# Side-chain requirements of a nanobody interface on a molybdopterin synthase sulfur carrier subunit

The site examined here, on the molybdopterin synthase sulfur carrier subunit from Actinomycetes, posed a mixed chemical problem. Aromatic and aliphatic side chains lay among arginines and acidic groups, next to a glycine-rich tail that offered little but backbone. A binder had to cover the nonpolar surface while accommodating the charges around it.

Target sequence: MAASVTVRYFAGARAAAGVETETRDAGTLDELVGQIVETHGERLEKVLTACSFLVDGTQTRDRSLALAPGAVVDVLPPFAGG

Starting nanobody (VHH, 119 residues): QVQLQESGGGLVQAGGSLRLSCAASGITSSNNIMAWYRQTPGKQRERIAIITSYGRTNYVDSVKGRFTISRDDAKNTMYLQMNSLIPEDTAVYYCNLLDDSGGLLYEFWGRGTQVTVSS

Predicted starting complex, target first:
């Protein structure tokens, strides 16, 4: 069963998504990524190739990671500057 | 321009406590992430605690249960309460901020504050 999670977009991801935050029903990080690409389109998809993710403050590389109800996922593009 | 200023470091005996503060100025959005890092000579800087603007926190295992990160958004200040200190906690502690400004994600560092734990 999918969990209600909050997605927060930073910088170029926020611009590509057109929103700063939103709520999604997703059971895994991979499912969440698929939903936001489908919703927000190719511009976000391109930006996401360079982004990292924090799930409740923890950076993860495992897109099969289960998302608990109420989780907050931060979408972080690469840092500007040096 | 964002500026970060750490305070509260010093010399303390093992078993003691310190509270570090990081005062931030120039933050332009509520969409930011703050963290504490520490560094010992000859080693890479290690992120030991993180706090998001939604109040979500995480800690490395070596400080979990002993250190508490918090933030006061009204004062733009982050804190690290360090309890049950051990000599292995001796390091320079740095404040870190990721701030979403002008459509770009910027990383800022404080100058660091020395914490020395004597046995």
């Amino acid at each position: 069963m999918a969990a209600s999670v909050t997605v927060r977009y930073f910088a170029g991801a926020r611009a590509a998504a057109g929103v700063e935050t939103e709520t999604r029903d997703a059971g895994t990080l991979d499912e969440l990524v698929g939903q936001i690409v489908e919703t927000h389109g190719e511009r976000l998809e391109k930006v996401l190739t360079a982004c990292s993710f924090l799930v409740d403050g923890t950076q993860t590389r495992d897109r099969s990671l289960a998302l608990a109800p109420g989780a907050v996922v931060d979408v972080l593009p690469p840092f500007a500057g040096g | 321009q964002v500026q970060l200023q750490e305070s509260g470091g010093g010399l303390v005996q093992a078993g003691g406590s310190l509270r570090l503060s990081c005062a931030a100025s120039g933050i332009t959005s509520s969409n930011n992430i703050m963290a504490w890092y520490r560094q010992t000579p000859g080693k890479q800087r290690e992120r030991i605690a993180i706090i998001t603007s939604y109040g979500r926190t995480n800690y490395v295992d070596s400080v979990k249960g002993r250190f508490t990160i918090s933030r006061d958004d009204a004062k733009n200040t982050m804190y690290l309460q360090m309890n049950s200190l051990i000599p292995e906690d001796t390091a320079v502690y740095y404040c870190n901020l990721l701030d979403d400004s002008g459509g770009l994600l910027y990383e800022f560092w404080g100058r660091g504050t020395q914490v020395t734990v004597s046995s």

All structures and binding changes came from a computational model, and none was measured. Each mutant was built on, and compared with, the best design up to that point, called the template. Numbering runs sequentially along each chain and follows no antibody scheme. Substitutions always refer to the binder.

## 1. L98V + D100S

In CDR3, binder L98 rested against target F79. Binder D100 contacted target F10 and A11, hydrogen-bonded to the A11 backbone and formed a salt bridge with target R14. The double mutant was strongly disfavored by the calculation.

No reliable binding geometry emerged. Serine cannot supply the charge that paired with the arginine, and valine reaches less far than leucine, so either change could have been responsible.

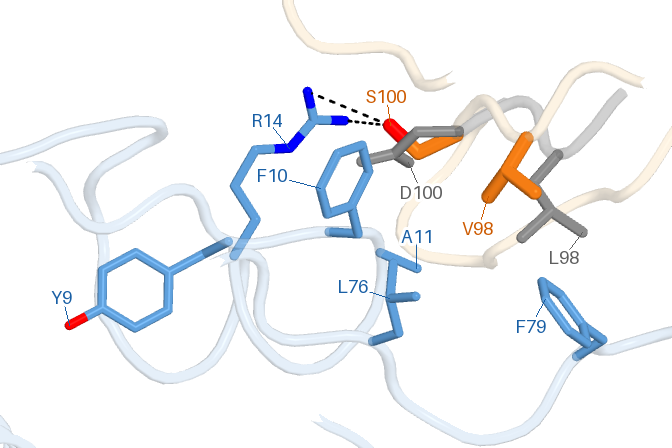
L98V + D100S near target F10, A11, R14 and F79, with old side chains in gray, new ones in orange and target residues in blue. Here and below, any dashes link polar atoms that lie close in one sampled model; a bond that most other predictions lack is treated as absent in the text.

## 2. I50T + S53Y

In CDR2, binder I50 lay against target G57, and binder S53 hydrogen-bonded to target R8. The modelled interaction was essentially unchanged.

The threonine only grazed G57, while the tyrosine left R8 to lie against target F10 and E20, hydrogen-bonding to the latter. Binder R47 gained a bond to the target G57 backbone, but binder N31 lost its hold on R8 and F10. Gains and losses appeared to cancel.

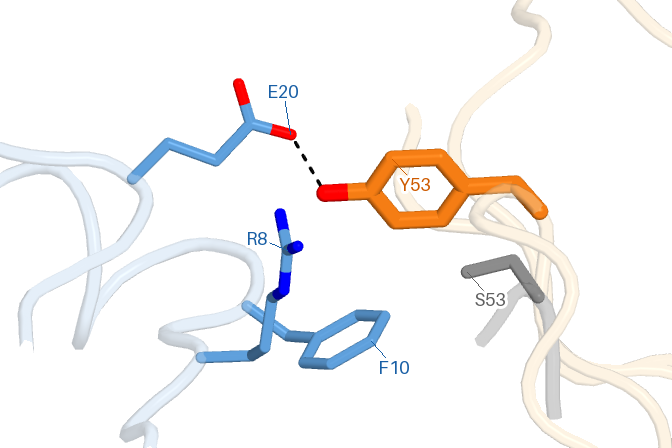
S53Y with target R8, F10 and E20.

## 3. S53K

Binder S53, the hydrogen-bond partner of target R8, was replaced with lysine. The modelled interaction became weaker.

The mutant could not be placed on the target with confidence. Repulsion between the new positive charge and R8 was the likely cause, since the bulkier but neutral tyrosine had been accommodated.

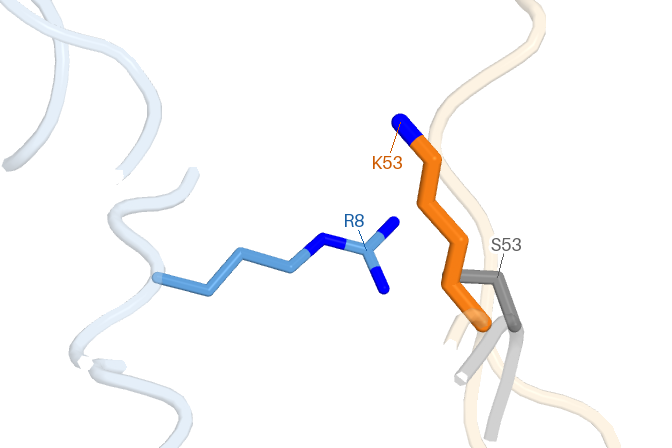
S53K beside target R8.

## 4. S53T

Threonine added a methyl group to binder S53 and preserved the hydroxyl that had bonded to target R8. The calculation showed no real preference between the two.

The bond to R8 persisted. Binder R47 and N58 gained hydrogen bonds to the target backbone at G57 and D56, respectively, while binder R56 lost its packing against target D56. The site evidently had room for the methyl group.

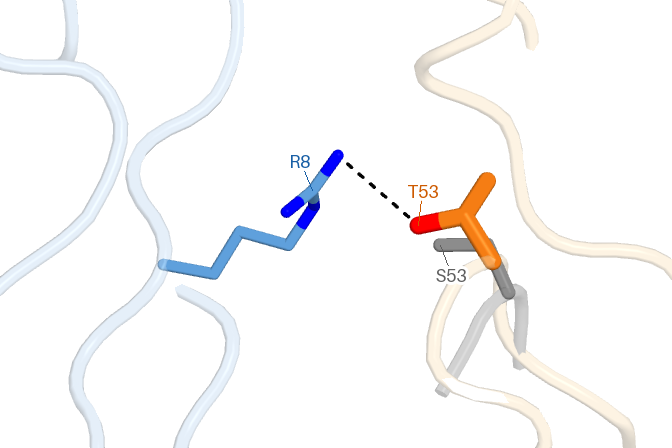
S53T beside target R8.

## 5. E107Q

Binder E107 in CDR3 leaned on target F79, and glutamine removed its charge with little change in shape. Predicted binding stayed about level.

The glutamine kept the F79 contact, suggesting that this packing did not depend on charge. Elsewhere, small gains around target D56 and G57 came with losses at target V72 and L76.

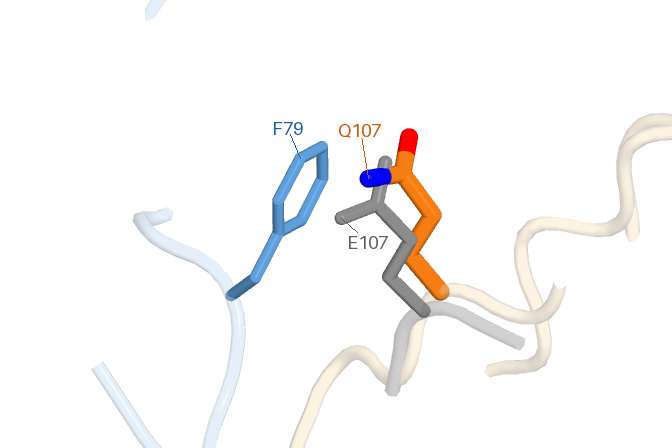
E107Q against target F79.

## 6. N58T

Binder N58 in CDR2 both packed against and hydrogen-bonded to target T58. Its replacement with threonine was disfavored by the calculation.

The model gave no dependable arrangement of the complex. Threonine is shorter and branches near the backbone, so its hydroxyl may have been unable to reproduce the bond made by the asparagine amide.

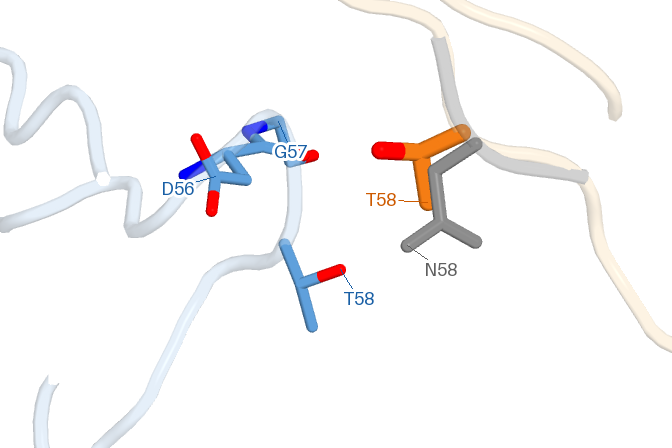
N58T, laid over the template's pose, with target D56, G57 and T58.

## 7. I33V

Binder I33 in CDR1 touched the nonpolar side chains of target F10 and L76. Shortening it to valine left the modelled interaction much as it was.

The valine retained F10 and exchanged L76 for target L54. Binder I50 also reached that leucine, and binder R47 hydrogen-bonded to target Q59. The hydrophobic patch seemed broad enough to accept a slightly smaller aliphatic group.

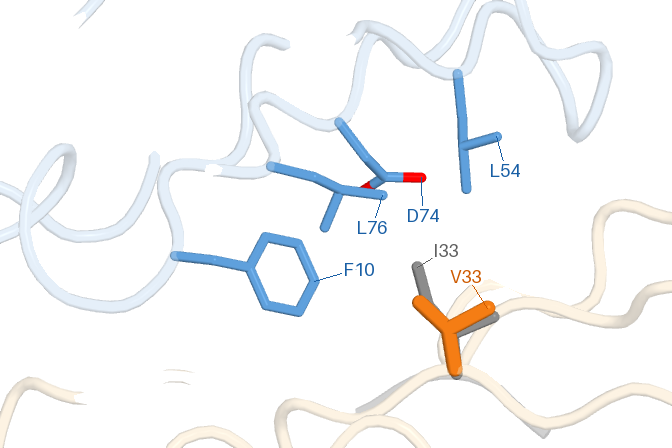
I33V among target F10, L54, D74 and L76.

## 8. S53E + G103Y

Binder S53 bonded to target R8, and binder G103 in CDR3 shared a backbone hydrogen bond with target G12. The pair of substitutions was neither favored nor disfavored by the calculation.

The glutamate formed a salt bridge with R8, and the tyrosine kept the G12 bond while covering target A15. Binder E107 added a backbone bond to target A80. These additions brought no net benefit, perhaps because pairing exposed charges repays little more than the cost of removing their water.

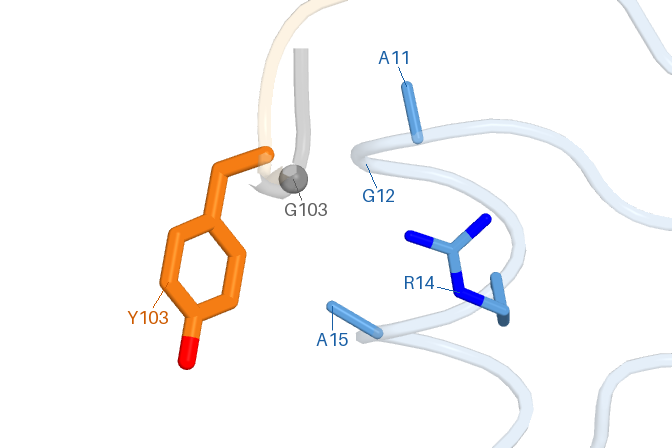
G103Y with target A11, G12, R14 and A15.

## 9. Y54L + E107Q

Binder Y54 in CDR2 lay across target T6, R8 and V72, and binder E107 touched target F79. The modelled interaction got stronger, and this mutant became the template.

The leucine kept R8 and V72 but gave up T6, while the glutamine stayed on F79. Because E107Q alone had been neutral, the gain pointed to Y54L, alone or in concert with it. A compact aliphatic group may have fitted the valine and the hydrocarbon stem of the arginine better than a phenol ring did.

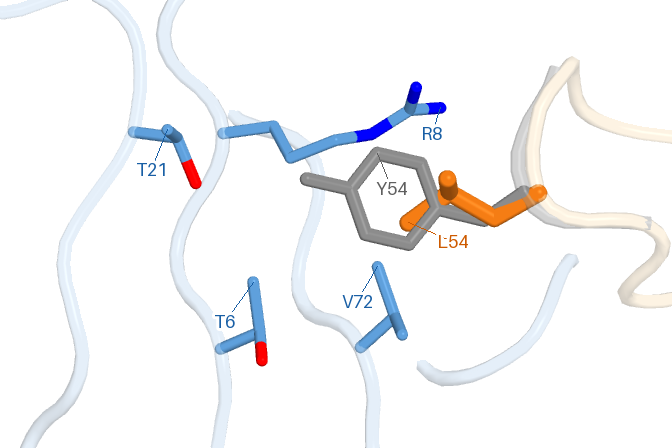
Y54L with target T6, R8, T21 and V72.

## 10. D100S + L105I

Binder D100 engaged target F10, A11 and R14. Binder L105 sat against target L76, P77 and F79, with a backbone bond to target A80. Together, the substitutions made the modelled interaction far weaker.

No convincing complex was obtained. This was the second severe loss involving D100S, which implicated the R14 salt bridge. However, D100S was never tested alone, and the different branching of isoleucine could also have disturbed the packing.

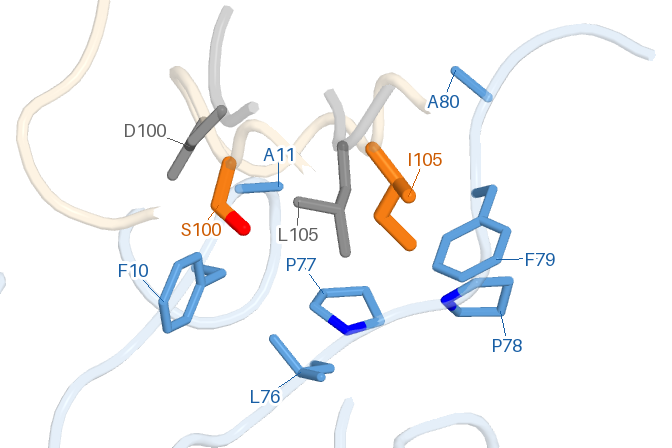
D100S + L105I, laid over the template's pose, with target F10, A11, L76, P77, F79 and A80.

## 11. I33K + Y106P

Binder I33 contacted target F10 and L76, and binder Y106 in CDR3 rested on target A80. The calculation disfavored this mutant by a wide margin.

Its position on the target was left uncertain. Lysine would bring a charge onto a hydrophobic patch, and proline could distort the backbone beside the bond between binder L105 and target A80. The two effects could not be separated.

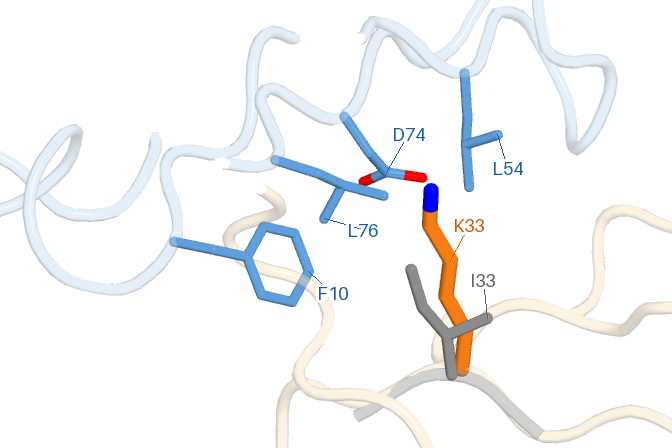
I33K, laid over the template's pose, among target F10, L54, D74 and L76.

## 12. L104K

Binder L104, whose only partner was target A80, was changed to lysine. Predicted binding showed no appreciable change.

The lysine maintained the A80 contact. Its methylene chain probably stood in for the leucine while its charged tip remained in solvent.

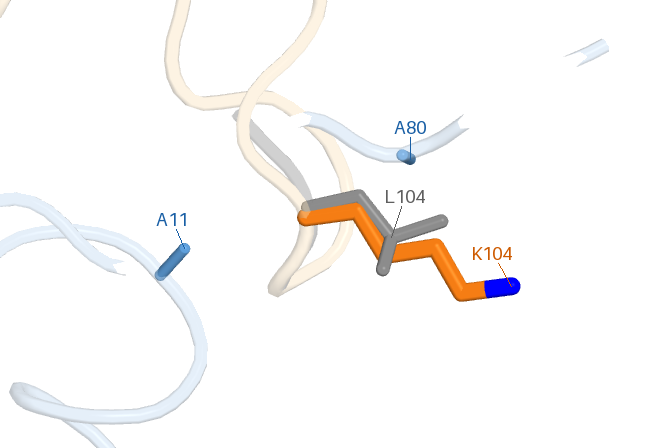
L104K near target A11 and A80.

## 13. R56Y

Binder R56 in CDR2 packed against target D56 and V72, formed a salt bridge with that aspartate and hydrogen-bonded to the target G70 backbone. With tyrosine in its place, the modelled interaction weakened sharply.

The model no longer settled on a trustworthy pose. A neutral, rigid ring presumably could not replace a flexible cation that reached both a carboxylate and the main chain. As a single substitution, this gave direct evidence for the importance of the arginine.

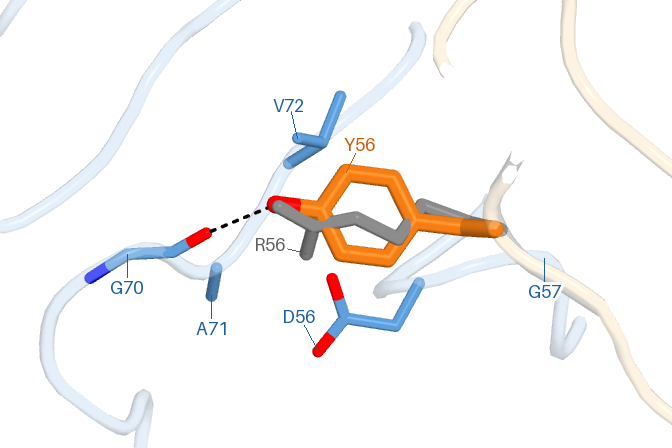
R56Y with target D56, G57, G70, A71 and V72.

## 14. L54Y + Q107R

Binder L54, which touched target R8 and V72, was returned to tyrosine, and binder Q107, on target F79, became arginine. The combination was disfavored by the calculation.

The tyrosine kept both partners and added packing and a hydrogen bond with target D74. The arginine stayed on F79 and made a backbone bond to target G81, but binder R56 lost contact with V72. The decline despite new hydrogen bonds was consistent with a preference for leucine at binder position 54, although Q107R may have contributed.

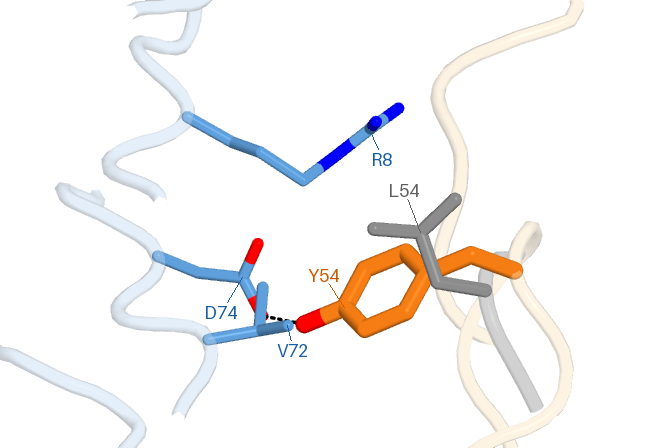
L54Y with target R8, V72 and D74.

## 15. L54Y + N58G

Tyrosine again replaced binder L54 over target R8 and V72, while glycine replaced binder N58, the partner of target T58. The modelled interaction came out weaker than the template's.

The tyrosine touched only R8, the glycine barely reached target D56, G57 and T58, and binder R56 lost its packing on target D56. Both substitutions thinned the CDR2 contacts, and either could have accounted for the decline.

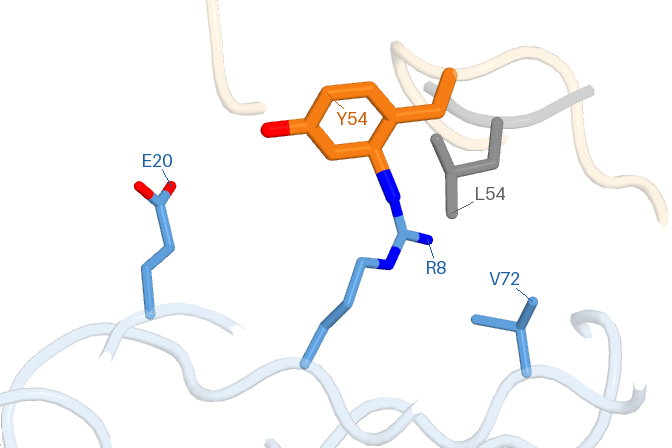
L54Y with target R8, E20 and V72.

## 16. L105F + Y106F

Binder L105 contacted target L76, P77 and F79 and bonded to the backbone of target A80, on which binder Y106 also rested. The calculation rated the mutant about equal to the template.

Binder F105 preserved those interactions and extended to target F10, and binder F106 stayed on A80, so the tyrosine hydroxyl appeared dispensable. The backbone bond between binder G103 and target G12 was lost, possibly offsetting the added packing.

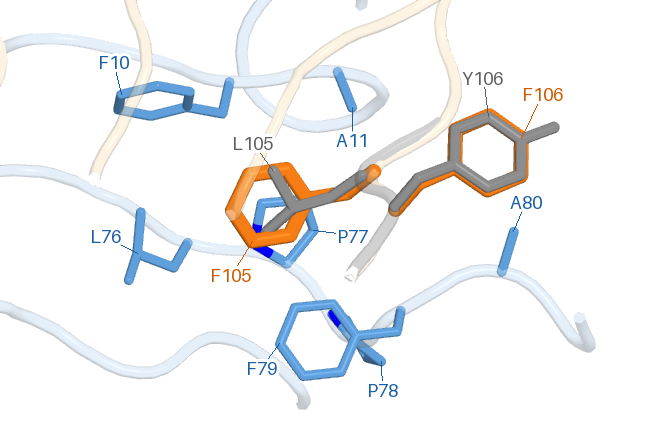
L105F + Y106F with target F10, L76, P77, F79 and A80.

## 17. M34W

Binder M34 in CDR1 made no persistent contact with the target. Its replacement with tryptophan was strongly favored by the calculation, and the mutant became the template.

The tryptophan made no persistent contact either, although binder S53 now packed on target R8 and binder L105 reached target F10. These small changes did not explain so large a gain. This position usually points into the nanobody core, so the larger ring may have acted by repositioning or steadying the loops.

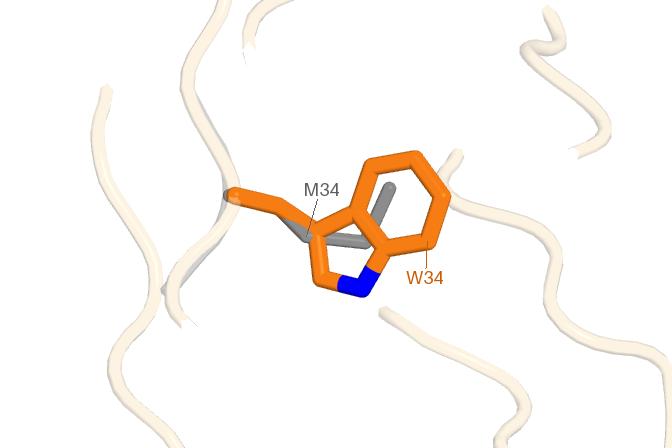
M34W, with no target residue close enough to be drawn.

## 18. S53T + G103D

Binder S53 both packed on and hydrogen-bonded to target R8, and binder G103 held its backbone bond to target G12. The modelled interaction grew stronger, and both substitutions were retained.

The threonine kept only the packing on R8, and the aspartate scarcely touched target A11 and G12. Elsewhere, binder N31 bonded to the target Y9 backbone, binder I50 packed on target L54 and binder N58 packed on target T58, while binder L105 lost target P77. The benefit may therefore have been indirect. S53T had been neutral alone, but on an earlier template, so neither substitution could be credited individually.

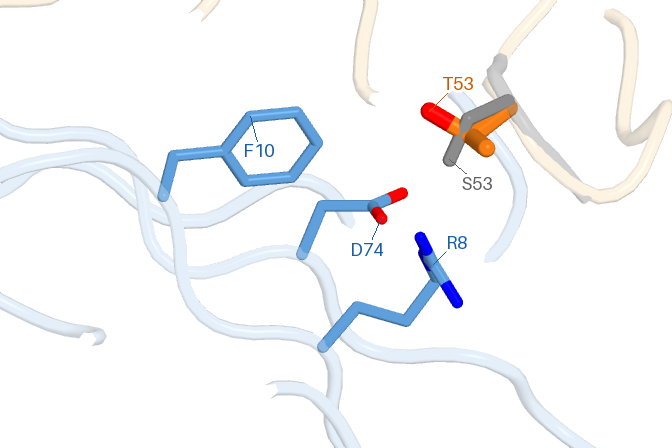
S53T with target R8, F10 and D74.

## The best design and the preferences of the site

The best design carried M34W + S53T + Y54L + G103D + E107Q. It was strongly favored over the starting nanobody by the calculation, and its interface was predicted with confidence.

Final sequence: QVQLQESGGGLVQAGGSLRLSCAASGITSSNNIWAWYRQTPGKQRERIAIITTLGRTNYVDSVKGRFTISRDDAKNTMYLQMNSLIPEDTAVYYCNLLDDSGDLLYQFWGRGTQVTVSS

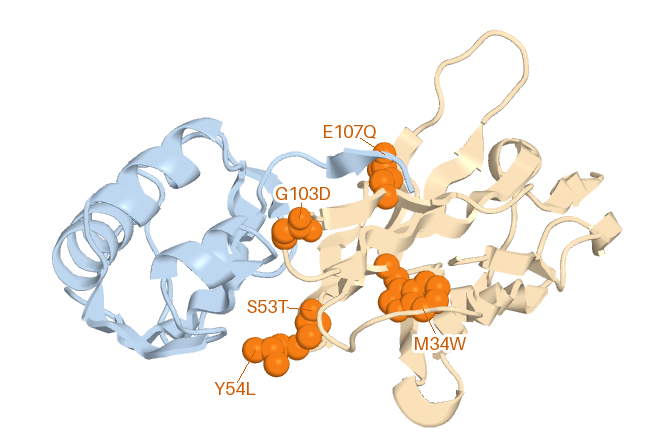
The final complex, with the target in pale blue, the binder in pale orange and the side chains that differ from the start as orange spheres.

The predictions favored a hydrophobic center flanked by matched charges. Binder I33, L98 and L105 covered target F10, L76 and F79, while the CDR3 backbone hydrogen-bonded to the target's tail at A80 and G82. On one flank, arginine at binder position 56 paired with target D56. On the other, aspartate at position 100 paired with target R14, although its importance rested only on double mutants.

Elsewhere in the binder, the calculation preferred leucine over tyrosine at position 54, against target R8 and V72, and asparagine at 58, against target T58. Binder N31, never varied, bonded to target R8 and the Y9 backbone. Tryptophan at binder position 34 gave the largest predicted gain from outside the contact surface. Positions 103, 104 and 107 accepted varied side chains, as did 53, apart from lysine.

The predictions argued against a positive charge facing target R8 and against removing either salt bridge. Less certainly, they disfavored a charge on the hydrophobic patch or a proline in the CDR3 stretch that followed the tail. Additional contacts alone did not reliably strengthen the modelled interaction.